The target was an F-box associated domain-containing protein from Caenorhabditis.

Target sequence: MVQNGPRLDLKCVYKFTFHKSNARASDWFYITDNVFDNFRYNGKLGPADHLVINPSNHWVTIGNLMNFDFINISVSGSRISFSDLTSFLRQWRVGGSHRLAYLSLEFELDTIFENFDEDLEIVETTEVRKYRVEAEGDDSDYEIQGGYSIQRMDGVKATINCDLRLFLMVVWHA

Starting minibinder: LSSSKSQANIESFKSFLEQAFDSIKSRMKAKGATDEELEEFEKQAEKVLEKVENGEDVEFVAYLN

Every structure and binding outcome here was computed, and none was measured.

The first candidate put phenylalanine in place of Leu17, a helix residue resting against the target's Phe16. Taken alone, the substitution was predicted to bind far less tightly than the baseline, the starting design. No reliable pose emerged; the rigid ring may have been too bulky for the space leucine filled.

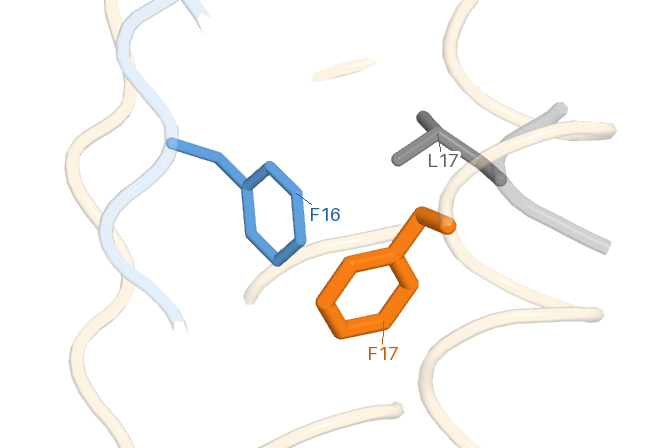
Phenylalanine in place of Leu17 near the target's Phe16, with the old side chain gray, the new one orange and target residues blue. Only one of the repeated predictions is pictured each time, with dashes for its possible hydrogen bonds; the text counts only contacts that most of the models share.

Lysine was tried in place of Ser12, which touched the target's Leu45 and hydrogen-bonded to its Gly46 backbone. The predicted outcome was a large loss of binding. The complex could not be modelled with confidence, but a long, charged chain probably could not replace a small hydroxyl so near the target loop.

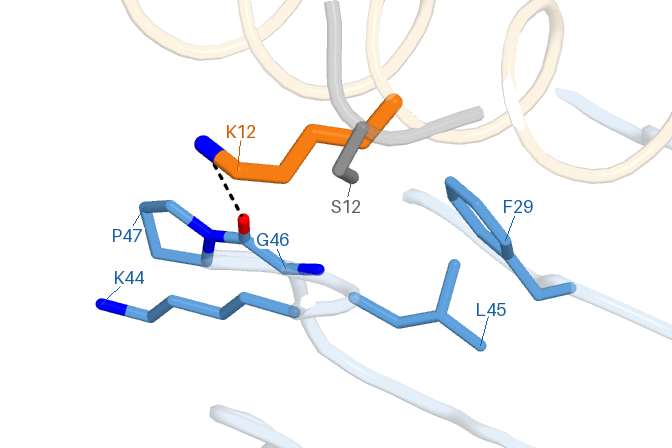
Lysine in place of Ser12, with target residues Lys44 to Pro47.

Glutamate in place of Lys5, glutamine in place of Phe16 and leucine in place of Gln19 came together. Lys5 had touched the target's Pro47, and Gln19 its Tyr41, while the binder's Phe16 nestled among target residues Phe16, Ile31, Phe39, Tyr41, Leu45 and Trp59. Predicted affinity was severely compromised, with no dependable pose. Removing the ring from that hydrophobic pocket was a plausible cause, though not tested separately.

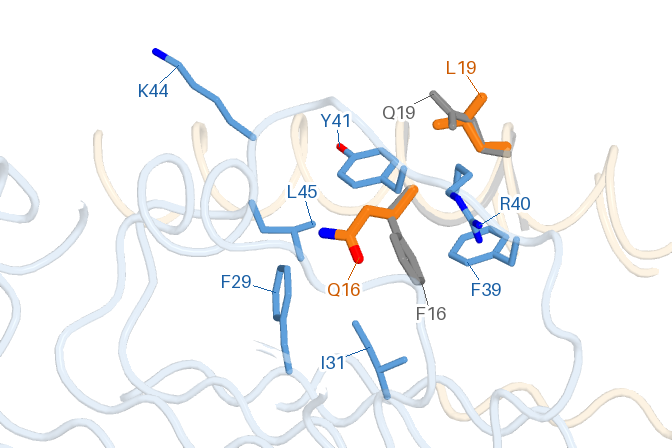
Glutamine and leucine in place of Phe16 and Gln19, laid onto the earlier pose near the target's Ile31, Phe39 and Tyr41.

Tyrosine was put in place of Leu64, a strand residue that paired with the backbone of the target's Cys12 and leaned on its Tyr14. In the model, this seemed to diminish affinity. Tyrosine kept the pairing and reached the target's Leu10 and Lys11 but left Tyr14, suggesting that an aliphatic chain fitted better there.

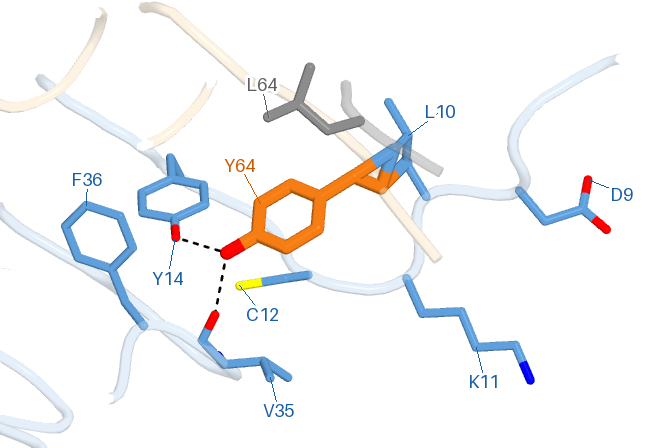
Tyrosine in place of Leu64, with the target's Leu10, Lys11, Cys12 and Tyr14.

Another candidate had glutamate in place of Ala8, histidine in place of Phe13 and methionine in place of Ala62. The old residues had touched, respectively, the target's Pro47, its Phe18 and Phe29, and its Tyr14. Together, the substitutions were predicted to bind less tightly than the baseline. The pose was uncertain, though added polarity at nonpolar contacts may have contributed.

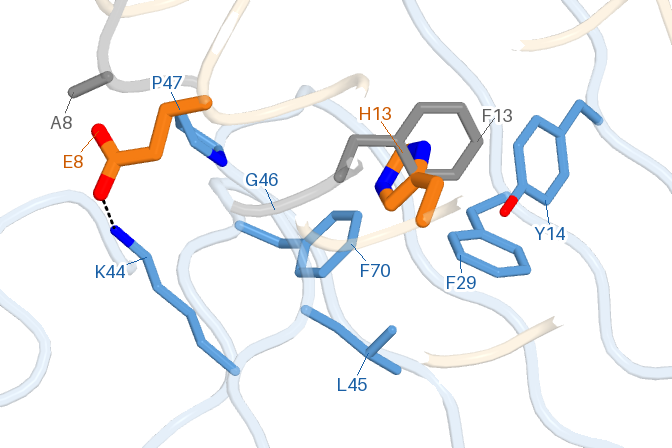
Histidine and glutamate in place of Phe13 and Ala8, with the target's Phe29 and Pro47.

Aspartate was tried in place of Arg27, a helix residue that only grazed the target's Cys12 and Tyr14. The computed outcome was no real change in binding, and the baseline stood. Aspartate met the target's Phe36 and hydrogen-bonded to its Asn38, but backbone bonds to its Phe18 and Lys20 disappeared, perhaps cancelling the benefit.

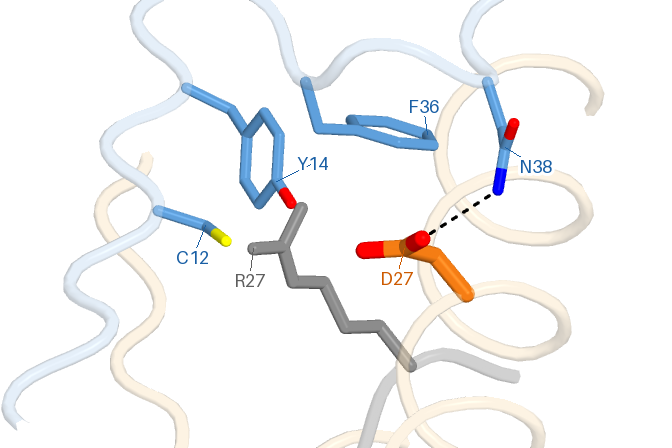
Aspartate in place of Arg27, with the target's Phe36 and Asn38.

Methionine in place of Ser12 was combined with aspartate in place of Ala20 and tryptophan in place of Ala62. Ser12 had bonded to the target's Gly46, Ala20 had faced its Phe16 and Phe39, and Ala62 its Tyr14. Predicted affinity was badly compromised, and no credible pose resulted. Crowding at these small residues, or a charge buried against aromatic rings, could have been responsible.

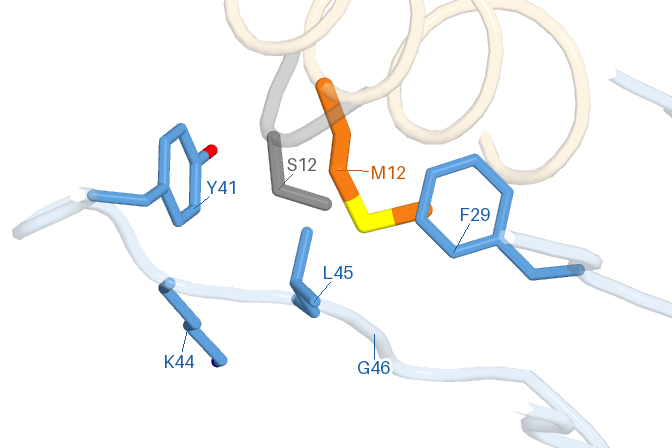
Methionine in place of Ser12, with the target's Lys44, Leu45 and Gly46.

Next came glutamate in place of Asn9, arginine in place of Ile10 and tyrosine in place of Phe13. Asn9 had hydrogen-bonded to the target's Asp27 and touched its Phe18, Phe29 and Pro47; Ile10 brushed that Phe18, and Phe13 lay against both rings. The combination seemed to diminish predicted affinity sharply. With the pose unresolved, repulsion between the new glutamate and the target's Asp27 was only one possibility.

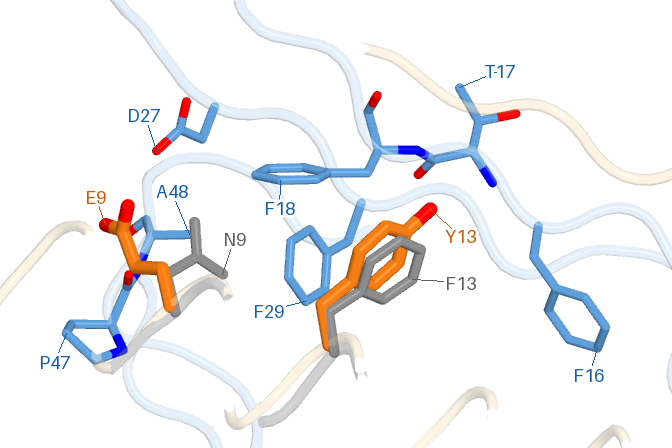
Glutamate and tyrosine in place of Asn9 and Phe13, laid onto the earlier pose near the target's Phe18, Asp27 and Phe29.

Leucine in place of both Ala8 and Phe60 accompanied alanine in place of Leu64. Ala8 had touched the target's Pro47, while strand residues Phe60 and Leu64 paired with its backbone and covered its Phe16 and Tyr14. This candidate was expected to bind less tightly than the baseline. Leu8 kept the proline contact, but the pose shifted, Leu60 moved to the target's Leu10 and Cys12, and both positions lost their backbone pairing. The smaller side chains may have anchored the strand poorly.

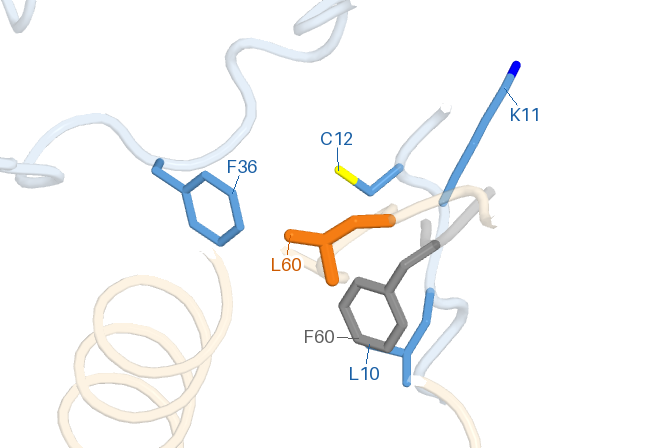
Leucine in place of Phe60 near the target's Leu10 and Cys12, with the old binder laid onto the new pose.

Methionine was put in place of Ser23, a helix residue just within reach of the target's Phe36 and Phe39. The predicted outcome was a loss of binding. Methionine settled against both rings and the target's Asn38, so the contacts did not explain the decline.

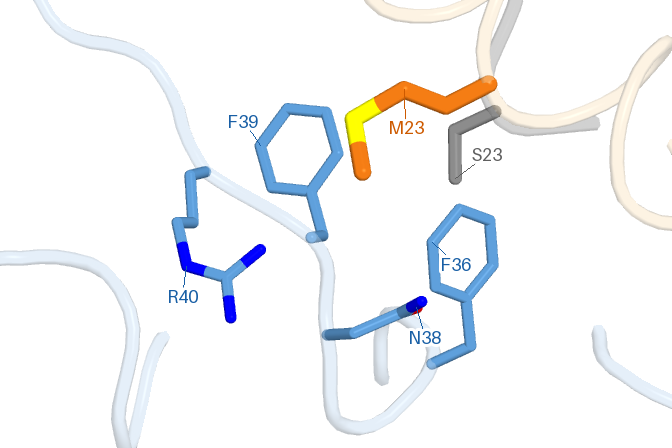
Methionine in place of Ser23, with the target's Phe36, Asn38 and Phe39.

Methionine was also tried in place of Asn9, which bonded to the target's Asp27 amid its Phe18, Phe29 and Pro47. Predicted affinity was improved, and this candidate became the baseline. In a shifted pose, methionine lay against the target's Asp27 and Ala48, while the binder's Ala62 and Leu64 left the target's Tyr14. A flexible, nonpolar chain may have suited these largely hydrophobic surroundings enough to outweigh the lost hydrogen bond.

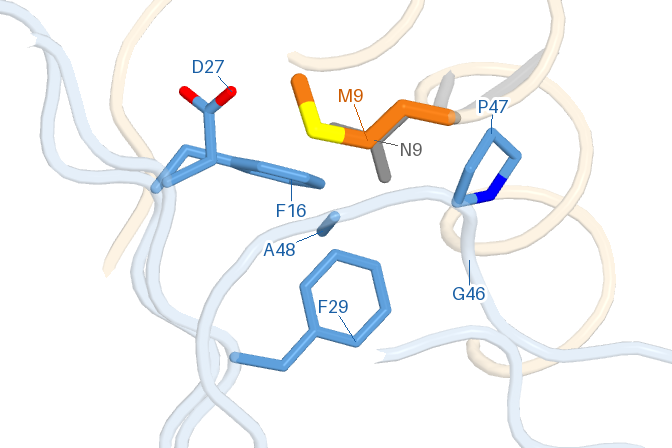
Methionine in place of Asn9 near the target's Asp27 and Ala48, with the old binder laid onto the new pose.

Lysine went in place of Arg27, which now rested on the target's Phe36. The substitution seemed to enhance predicted affinity and joined Met9 in the baseline. The pose moved again, bringing the binder's Ser23 against that ring, while lysine only skimmed the target's Asp37. Charge was an incomplete explanation, since arginine was also positive and aspartate had earlier been tolerated.

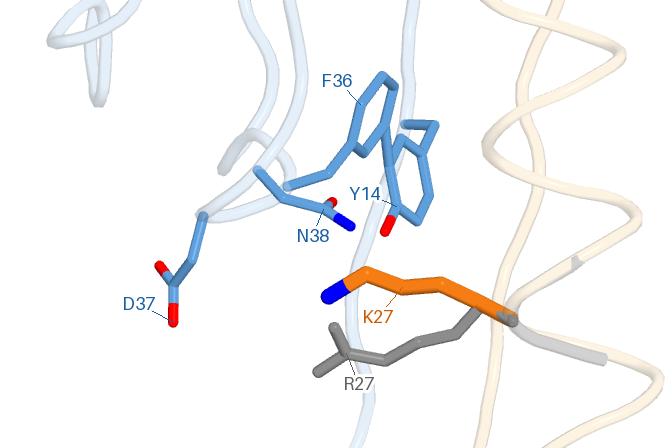
Lysine in place of Arg27 near the target's Phe36 and Asp37, with the old binder laid onto the new pose.

Arginine in place of Lys5, glutamate in place of Tyr63 and isoleucine in place of Leu64 were tested together. Lys5 sat near the target's like-charged Arg99, and the two strand residues made only glancing contact with target residues Lys11 to Val13. The candidate was predicted to bind more tightly than the baseline, and all three substitutions were kept. With another shift in pose, Arg5 formed a salt bridge to the target's Asp27, and Glu63 one to its Lys11. Ile64 regained the backbone pairing with its Cys12 and contact with its Tyr14. Matched charges and a better-seated strand probably helped, though their shares could not be separated.

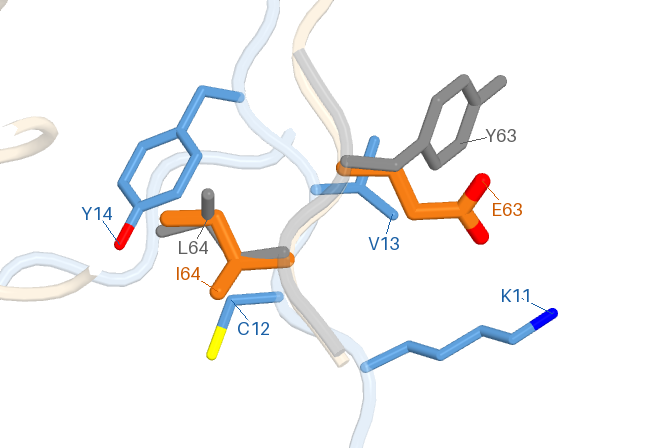
Glutamate and isoleucine in place of Tyr63 and Leu64, with target residues Lys11 to Tyr14.

Serine in place of Ala8 came with isoleucine in place of both Phe13 and Phe16. Ala8 had touched the target's Pro47, Phe13 its Phe18 and Phe29, and the binder's Phe16 had filled the hydrophobic pocket. The computed outcome was a large loss of binding. The pose shifted and serine gained backbone hydrogen bonds, but Ile16 no longer reached the target's Ile31 or Leu45. Although Ile13 kept its partners, the isoleucines probably filled this surface less well than rings.

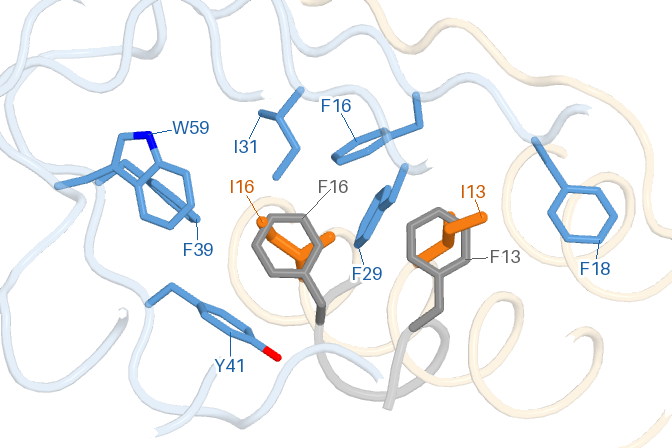
Isoleucine in place of Phe13 and Phe16, with the target's Phe18, Phe29, Ile31 and Trp59.

Lysine in place of Phe13 was combined with tryptophan in place of both Lys27 and Asp57. Phe13 had covered the target's Phe18 and Phe29, Lys27 by now formed a salt bridge with its Asp37, and the loop residue Asp57 touched its His19 and bonded to its Lys20 backbone. Predicted affinity was heavily compromised. The binder adopted a different pose, with Trp27 in the hydrophobic pocket and Lys13 paired with the target's Asp27. Losing one aromatic anchor while gaining a rival may have driven the rearrangement.

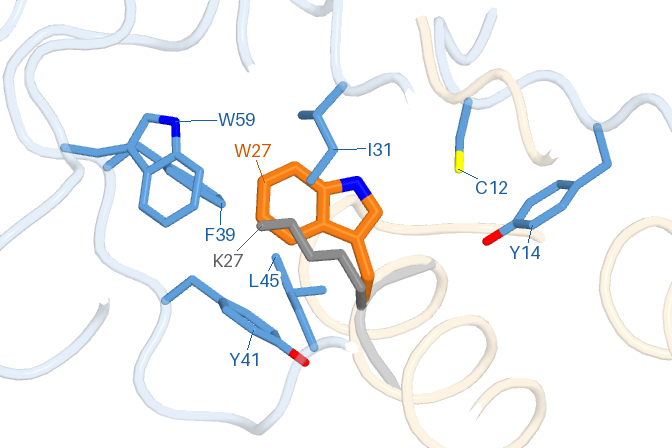
Tryptophan in place of Lys27 near the target's Ile31, Phe39, Tyr41 and Trp59, with the old binder laid onto the new pose.

Glutamate was put in place of Gln19, which lay along the target's Tyr41. This seemed to leave predicted affinity intact, and was not adopted. Glutamate kept that contact and added the target's Phe39, suggesting that similar shape mattered more than charge here.

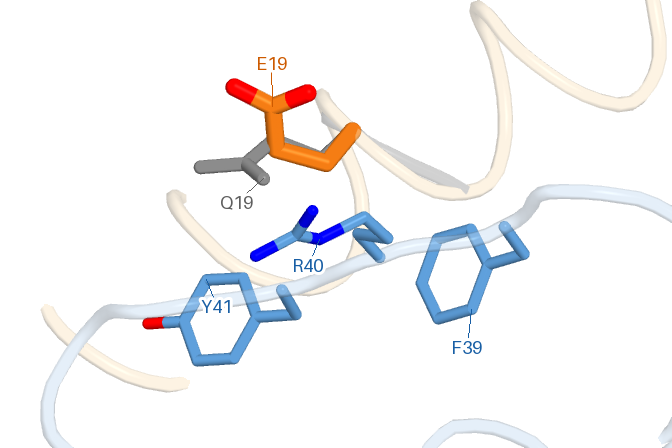
Glutamate in place of Gln19, with the target's Phe39, Arg40 and Tyr41.

Tyrosine was tried in place of Ile24, a helix residue seated on the target's Tyr14 and Phe16. On its own, it was expected to bind less tightly than the baseline. The ring moved to the target's Cys12 and Val35, and the binder's Met9 and Phe13 slipped off the target's Phe18. Its bulk probably displaced the helix.

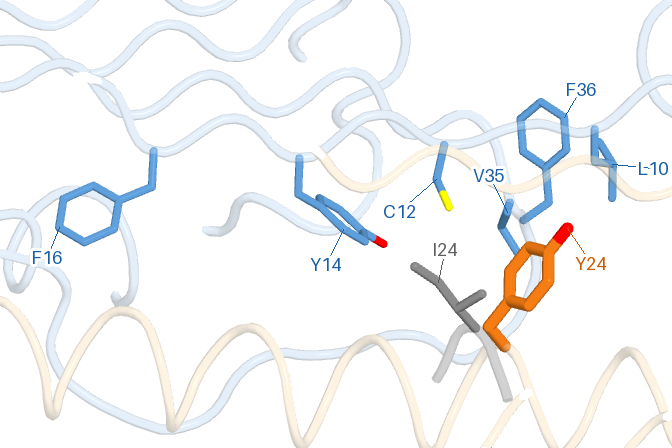
Tyrosine in place of Ile24, with the target's Cys12, Tyr14, Phe16 and Val35.

Isoleucine went in place of Lys31, a helix residue in marginal contact with the target's Leu10. The predicted outcome was no real change in binding, so the baseline remained. Isoleucine merely brushed the target's Asp9, consistent with a peripheral position.

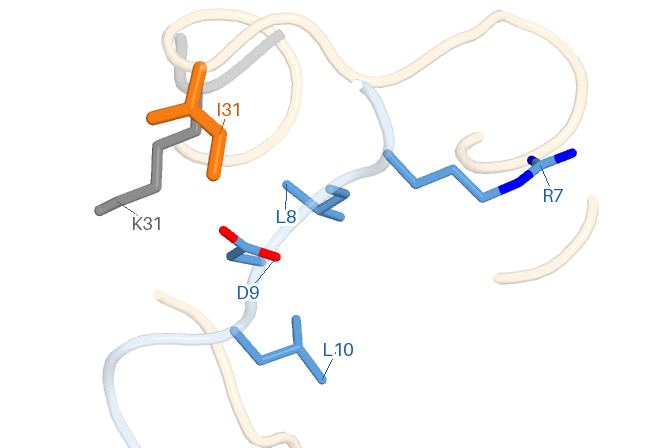
Isoleucine in place of Lys31, with the target's Asp9 and Leu10.

The best design therefore carried Arg5, Met9, Lys27, Glu63 and Ile64. Its interface was modelled confidently, and it was predicted to bind far better than the start.

Final sequence: LSSSRSQAMIESFKSFLEQAFDSIKSKMKAKGATDEELEEFEKQAEKVLEKVENGEDVEFVAEIN

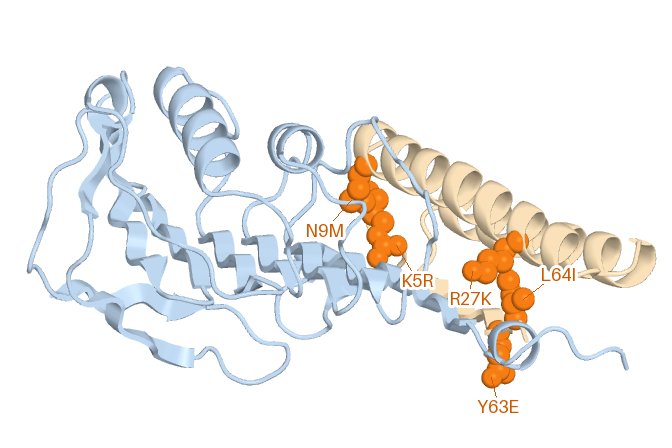
The final complex, with the target pale blue, the binder pale orange and side chains differing from the start as orange spheres.

The predictions favored a helix covering the target's aromatic surface and a strand pairing with its backbone from Cys12 to Phe18. On the helix, phenylalanine at position 16 filled the pocket, another at 13 covered the target's Phe18 and Phe29, and methionine at 9 lay alongside. Replacing either ring always accompanied weaker predicted binding, though never as a lone substitution. Close-fitting sites appeared to want small residues at 8, 12 and 20, and aliphatic ones at 17 and 24.

On the binder's strand, the favored arrangement had phenylalanine at 60, alanine at 62 and a branched aliphatic residue at 64. Around this core, the binder's Arg5, Lys27, Glu59 and Glu63 met the target's Asp27, Asp37, Lys15 and Lys11, while binder positions 19 and 31 tolerated the changes tried. The predictions argued against aromatic bulk at 17, 24 or 64, long chains at 12 or 23, and trading core packing for polar groups.